# Side-chain replacements in a minibinder for a Lar family protein

The target is a Lar family restriction alleviation protein from Collinsella, possibly a single domain of it: MDILPCPFCGNSDIEPSRYDVDMYDGTDGVTVYDVRMIMNCGDCNMHMIGPDGIADSIDDAEDTARILLIRQWNARWTPSDRGADELV

The starting binder has 90 residues: QLSEKEARRIMKQAMYLLIKVARKNGLDEDSLELVSEFSKEFEKVLPGPSREEEDEFLEFAREKAEENEDDFEEAYESILEWFRERFRRR

In silico complex, binder last:
């Protein structure tokens, strides 16, 4: 999944990193992991915390959270952000 | 009334069940986005459900996720519809 450069400064040397991890017992009796990822741009000090990724392993939870964060980050370059500005 | 922490726990349990169904069906990014939107429905529940209502919802959610393990949309709609009927006021 491609990560677009920072929309404010064009820095392309950015990657998601783990923001926090929580865990608890799921209704099916397994340990559930809840991960959030964060995108940081060191050049302009912008950051974005993505939605929760939730799974029964930390790797799967992180992978889910990474997907959601990248979608949220890239949406700043998409018509949905422009659509809100272009609505009459 | 449930505390903010307990309400978030209910939300996260339902999200876990839906993500499990989505993962079995190929981890579609659109399905994951729908699960994220589901969490916003819980933010509209003030005050939250009672402990008995929580247990009933989670038992229903687990049942529907198991019944529809091959049909994310049906699992999602069934769980969300139950939640809306039981816990939200418009």
């Amino acid at each position: 999944m491609d990560i677009l450069p920072c929309p404010f400064c064009g820095n392309s040397d950015i990657e998601p990193s783990r923001y926090d991890v929580d865990m608890y017992d799921g209704t099916d009796g397994v340990t559930v992991y809840d991960v959030r990822m964060i995108m940081n741009c060191g050049d302009c000090n912008m950051h974005m915390i993505g939605p929760d990724g939730i799974a029964d392993s930390i790797d799967d939870a992180e992978d889910t959270a990474r997907i959601l964060l990248i979608r949220q980050w890239n949406a700043r370059w998409t018509p949905s952000d422009r659509g809100a500005d272009e609505l009459v | 009334q449930l505390s903010e922490k307990e309400a978030r726990r209910i939300m996260k349990q339902a999200m876990y069940l839906l993500i499990k169904v989505a993962r079995k069906n190929g981890l579609d990014e659109d399905s994951l986005e729908l699960v994220s939107e589901f969490s916003k429905e819980f933010e509209k529940v003030l005050p939250g459900p009672s402990r008995e209502e929580e247990d009933e919802f989670l038992e229903f959610a687990r049942e529907k996720a198991e019944e529809n393990e091959d049909d994310f949309e049906e699992a999602y709609e069934s769980i969300l519809e139950w939640f809306r009927e039981r816990f939200r006021r418009r």

The target's site spans strands bearing Tyr24, Val32 and Ile54, loops bearing Thr27, Asp28 and Asp52, and a helical stretch from Asp60 to Arg71. The binder meets it mainly with its first two helices.

All structures here, and all verdicts on whether binding rises, falls or holds, come from computation rather than measurement. Each variant is built on the best design so far, the incumbent, and compared with it.

## M15L

What happens when leucine replaces Met15 in the binder's first helix?

Prediction: The replacement is computed to be favorable, and this variant becomes the incumbent. Both side chains rest against target Ile54, while neighboring contacts shift. Leucine is less flexible and may cover that hydrophobic spot at a lower cost in lost motion.

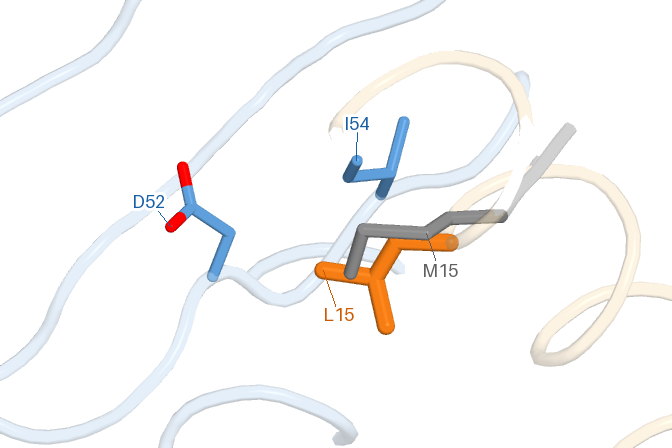
M15L near target Asp52 and Ile54, with the old side chain gray, the new one orange and target residues blue. Dashes in these pictures mark polar contacts in a single prediction; the text goes by what most predictions agree on, which may be fewer bonds.

## Y16F

How does the binder respond to removing the hydroxyl of Tyr16?

Prediction: A much weaker binder is expected, so the incumbent stays. Tyr16 lies against target Gly26, Val32 and Ile54 and hydrogen-bonds to Asp28. Phenylalanine keeps the ring but cannot make that bond, which may matter, although the variant cannot be placed reliably enough to tell.

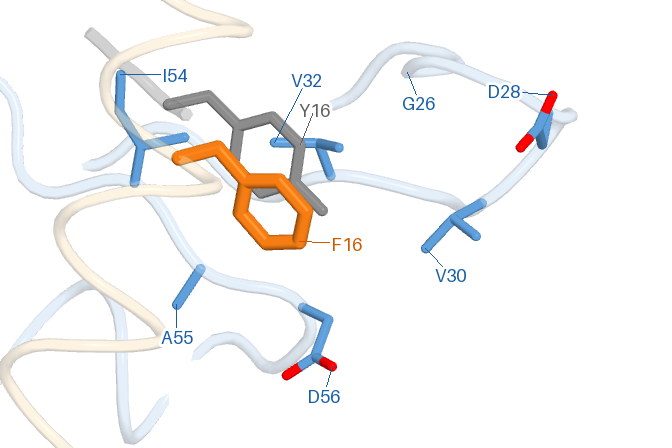
Y16F with target residues including Asp28, Val32 and Ile54.

## Q13R

What does arginine do in place of binder Gln13?

Prediction: It brings a predicted loss and is dropped. Gln13, in the first helix, hydrogen-bonds to the backbone of target Asp25 and Thr27. The variant's binding position is uncertain, but arginine may be too long for such a close approach, despite the acidic surroundings.

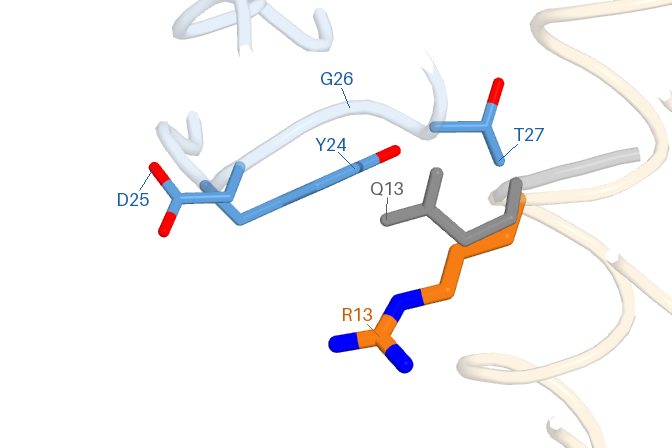
Q13R beside target Tyr24, Asp25, Gly26 and Thr27.

## I19F

How does an aromatic ring fare at binder position 19?

Prediction: The variant is expected to be a stronger binder and takes over as incumbent. Ile19 touches target Gly53, Ile54 and Thr64. Phe19 gives up Gly53 but reaches Leu68, plausibly filling more of the hydrophobic space between the target's strand and helix.

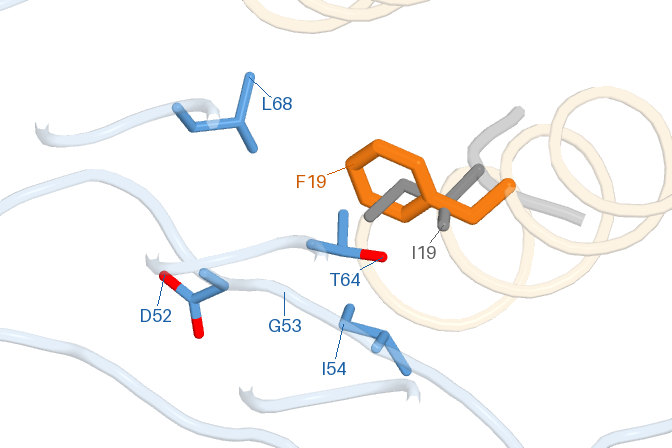
I19F with target residues including Ile54, Thr64 and Leu68.

## E29D and S39K

What follows from replacing Glu29 with aspartate and Ser39 with lysine in the binder's second helix?

Prediction: The pair gives a predicted gain and is carried forward. Glu29 touches target Met1, whereas Asp29 just grazes Arg71, and binder Glu33 gains a salt bridge to that arginine. Position 39 has no lasting target contact either way. Better charge pairing may help, but neither replacement can be credited alone.

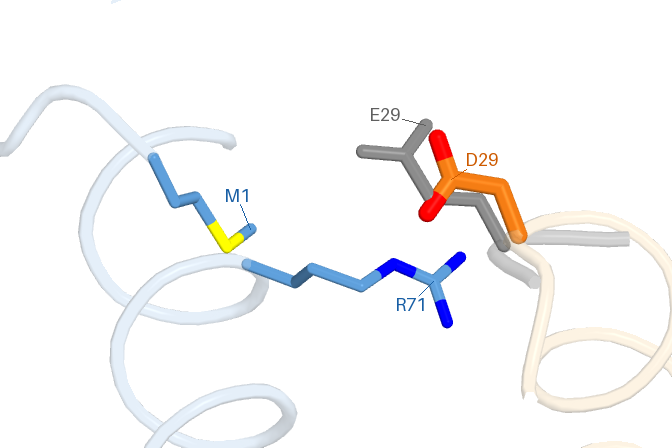
E29D with target Met1 and Arg71.

## R23A

What if binder Arg23 is cut back to alanine?

Prediction: This is computed to be strongly unfavorable and is discarded. From the first helix, Arg23 forms salt bridges with target Asp60 and Asp63 and a hydrogen bond with Thr64. Alanine keeps none of them, suggesting that this acidic patch needs a long, positive partner.

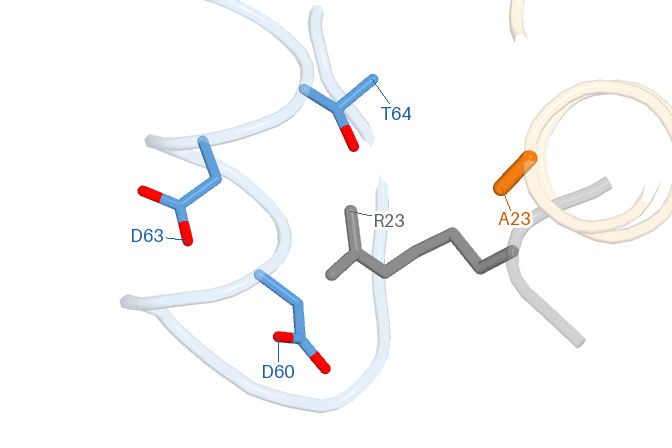
R23A opposite target Asp60, Asp63 and Thr64.

## E81R

What does reversing the charge of binder Glu81 do?

Prediction: Computed binding is essentially unchanged, and the incumbent remains. This position is in the fourth helix, where neither side chain engages the target.

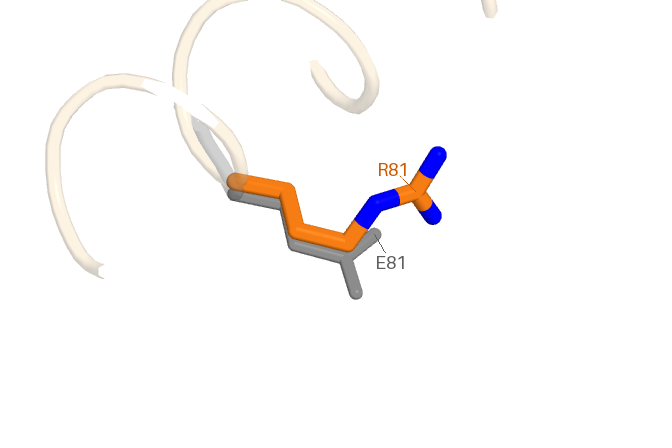
E81R, with no target residue near enough to draw.

## S36L

How does leucine compare with serine at binder position 36?

Prediction: The two are expected to bind about equally, so the replacement is not adopted here. Ser36, in the second helix, has no persistent partner, while Leu36 reaches target Pro51 and Leu68. The contacts do not explain why this added hydrophobic coverage earns nothing.

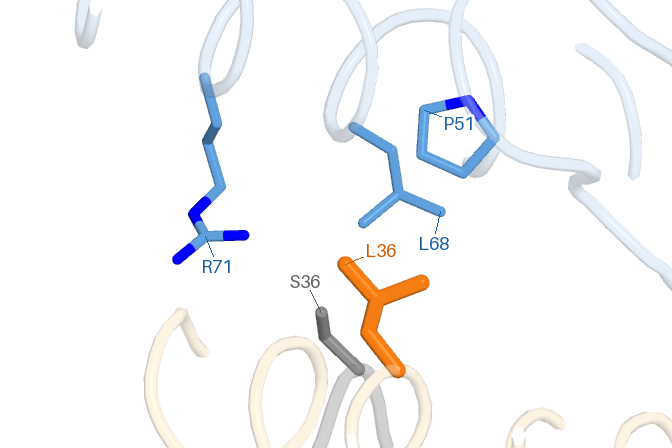
S36L near target Pro51, Leu68 and Arg71.

## Y16Q

What happens with glutamine in place of binder Tyr16?

Prediction: A large loss is predicted, and tyrosine stays. No dependable bound arrangement emerges. Glutamine can form hydrogen bonds but lacks a ring to cover target Val32, Ile54 and Ala55. Together with Y16F, this suggests that the position needs both ring and hydroxyl.

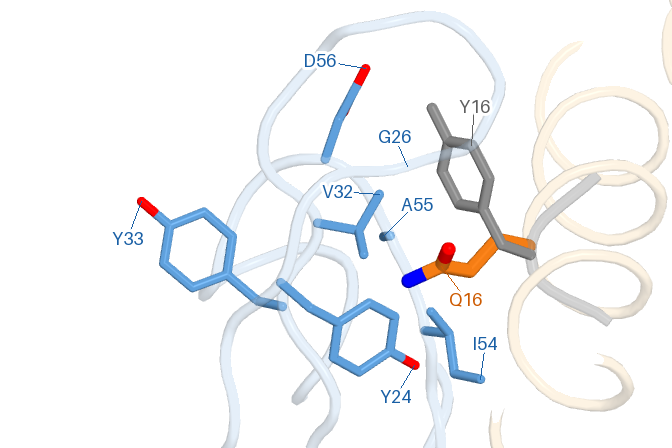
Y16Q laid onto the earlier design's pose, with target residues including Val32, Ile54 and Ala55.

## K12T

What is the effect of exchanging binder Lys12 for threonine?

Prediction: The variant is expected to bind far more weakly and is set aside. Thr12 still touches target Tyr24 and Ile54 but lacks the lysine's salt bridges to Asp34 and Asp52. Binder Lys39 picks up Asp52, apparently without compensating, and binder Tyr16 shifts its hydrogen bond from Asp28 to Asp56. The positive charge is probably the main thing missing.

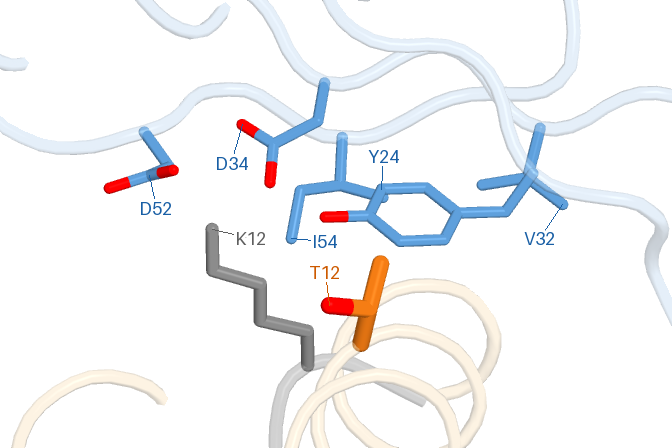
K12T among target Tyr24, Val32, Asp34, Asp52 and Ile54.

## L32N

How does asparagine fare in place of Leu32 in the binder's second helix?

Prediction: It is computed to be highly unfavorable, leaving the incumbent in place. Leu32 nestles against target Leu68 and Arg71, whereas the variant's placement is unresolved. A polar amide probably suits this hydrophobic contact poorly, and asparagine may also weaken the helix.

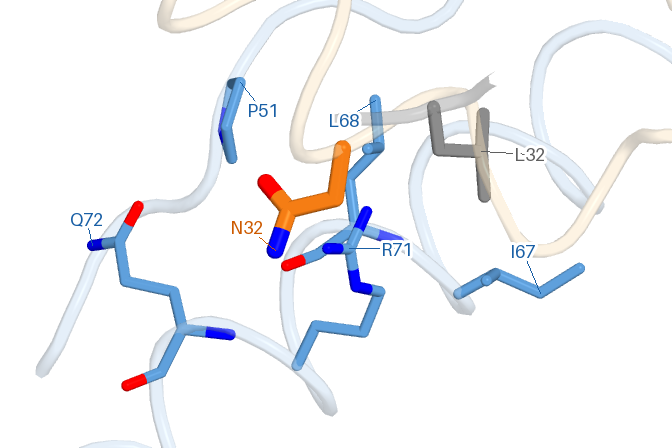
L32N laid onto the earlier design's pose, with target residues including Ile67, Leu68 and Arg71.

## E33D, S36L and E54L

What comes of combining aspartate at binder position 33 with leucines at 36 and 54?

Prediction: A stronger binder is expected, and all three enter the incumbent. Asp33 keeps the glutamate's salt bridge to target Arg71, and Leu36 adds contact with Pro51 and Leu68. Binder position 54, in the third helix, stays off the target, though nearby Leu58 gains contact with target Thr27. Since S36L alone is neutral, the gain seems to depend on another replacement or on the combination.

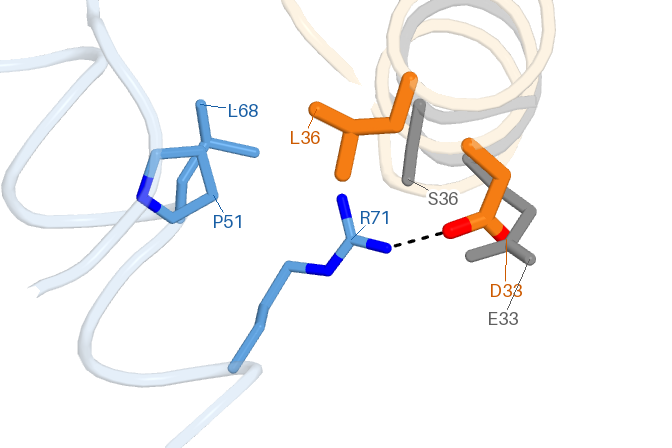
S36L and E33D with target Pro51, Leu68 and Arg71.

## D29E and D55L

What if binder position 29 returns to glutamate while Asp55 becomes leucine?

Prediction: No appreciable change is computed, and neither is kept. Either acid at 29 now pairs with target Arg71, and position 55, in the third helix, stays off the target. Binder Tyr16 loses its bond to target Asp28 here without evident cost, so that bond may not fully explain the preference for tyrosine.

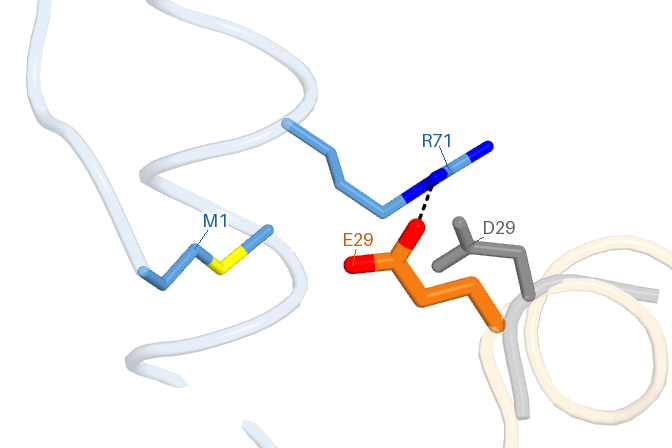
D29E with target Met1 and Arg71.

## F19Y and L27K

How does the binder respond to tyrosine at 19 together with lysine at loop position 27?

Prediction: The result is a predicted loss, and the incumbent stands. Tyr19 retains the phenylalanine's contacts with target Thr64 and Leu68 but not Ile54. Lys27 trades the leucine's contact with Thr64 for a salt bridge to Asp63. Lost hydrophobic contact may outweigh the new charge pair, though either replacement could be responsible.

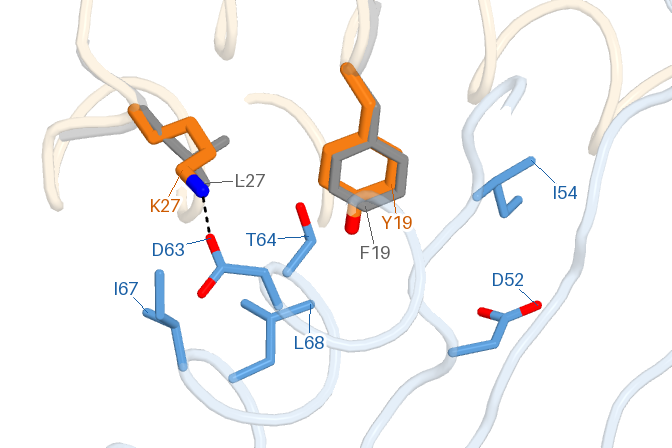
F19Y and L27K with target residues including Ile54, Asp63, Thr64 and Leu68.

## D28S

What does serine do in place of the binder's own Asp28?

Prediction: The replacement is computed to be neutral and is not retained. This loop position has no sustained contact with the target in either form.

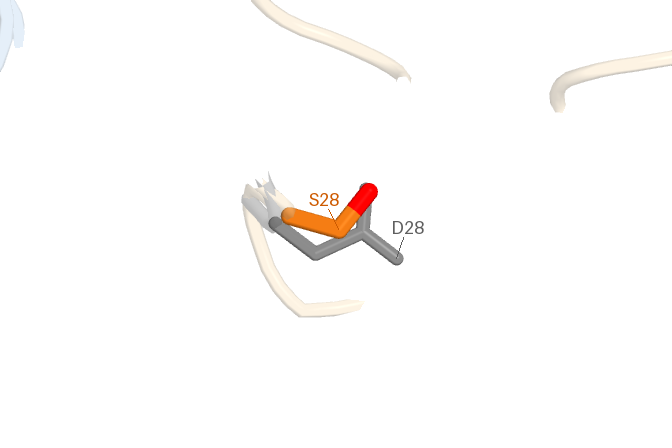
D28S, with no target residue within drawing range.

## K5S, V35I and K64Q

What follows from putting serine at 5, isoleucine at 35 and glutamine at 64 in the binder?

Prediction: Binding is expected to stay about level, so the incumbent continues. The positions lie in the first, second and third helices respectively, and none holds a target contact before or after.

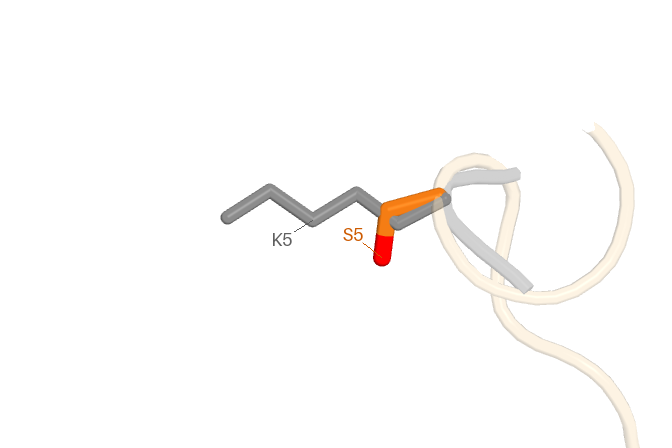
K5S, with no target residue close enough to show.

## Q13N and E81R

What if binder Gln13 shortens to asparagine and Glu81 becomes arginine?

Prediction: Neither gain nor loss is predicted, and the pair is left behind. Asn13 still touches target Thr27 but gives up the hydrogen bond to the Asp25 backbone, while Arg81 remains remote. That bond seems dispensable, which fits bulk or charge being the trouble with Q13R.

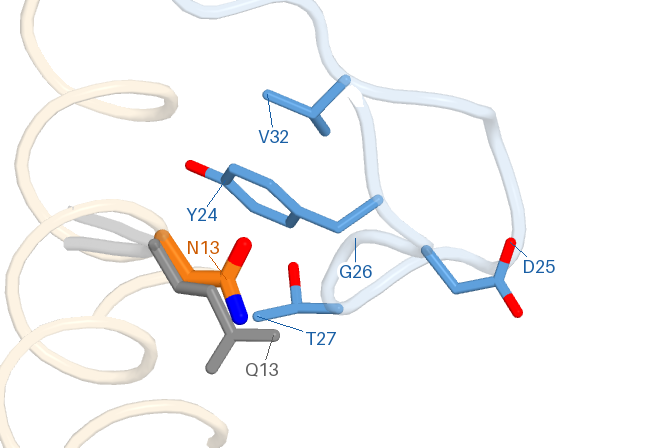
Q13N with target residues including Asp25, Gly26 and Thr27.

## Y16W, L17Y and L27I

How do tryptophan at 16, tyrosine at 17 and isoleucine at 27 work together in the binder?

Prediction: The set is computed to be sharply unfavorable and is rejected. Trp16 keeps most of the tyrosine's contacts and adds target Val30, but loses Asp28, as does binder Lys20. Tyr17 hydrogen-bonds to target Thr27, which Leu17 only brushes, and Ile27 has a looser hold than leucine on Thr64. Disruption around target Asp28 is a plausible cause, but no single replacement can be blamed.

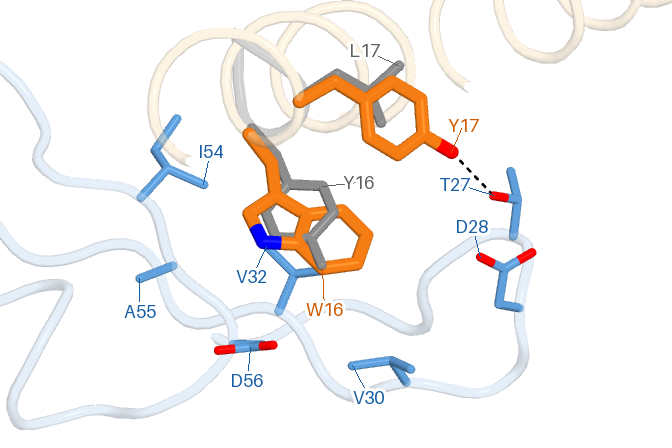
Y16W and L17Y with target residues including Thr27, Asp28, Val30 and Ile54.

## What this target wants from a binder

The best design overall carries M15L, I19F, E29D, E33D, S36L, S39K and E54L. It has a confidently modelled interface and is expected to be a much stronger binder than the start.

Its sequence: QLSEKEARRIMKQALYLLFKVARKNGLDDDSLDLVLEFKKEFEKVLPGPSREELDEFLEFAREKAEENEDDFEEAYESILEWFRERFRRR

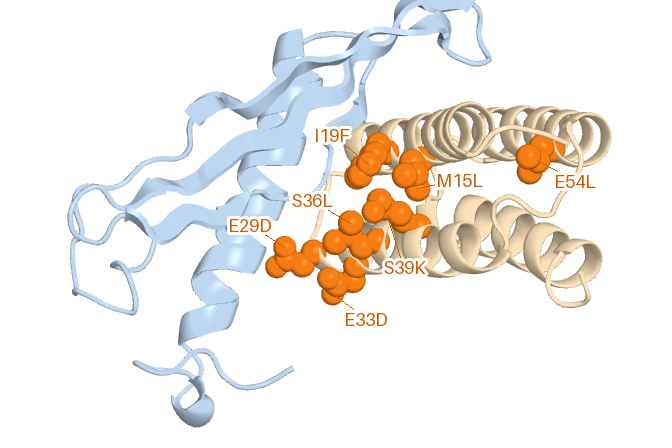
The whole final complex, with the target pale blue, the binder pale orange and side chains that differ from the start as orange spheres.

The predictions favor long, positive side chains opposite the target's acids: binder Lys12 for Asp34 and Asp52, and Arg23 for Asp60 and Asp63. They favor tyrosine at binder position 16, lying over target Val32 and Ile54 with its hydroxyl available to Asp28.

They also favor hydrophobic cover of target Ile54 and Leu68, supplied by binder Leu15, Phe19 and Leu32. Acids at binder positions 29 and 33 complement target Arg71, and either amide side chain appears acceptable at 13.

The computed results argue against replacing Tyr16, stripping the charge from 12 or 23, placing arginine at 13 or making 32 polar. Variants that alter only positions away from the target make little predicted difference.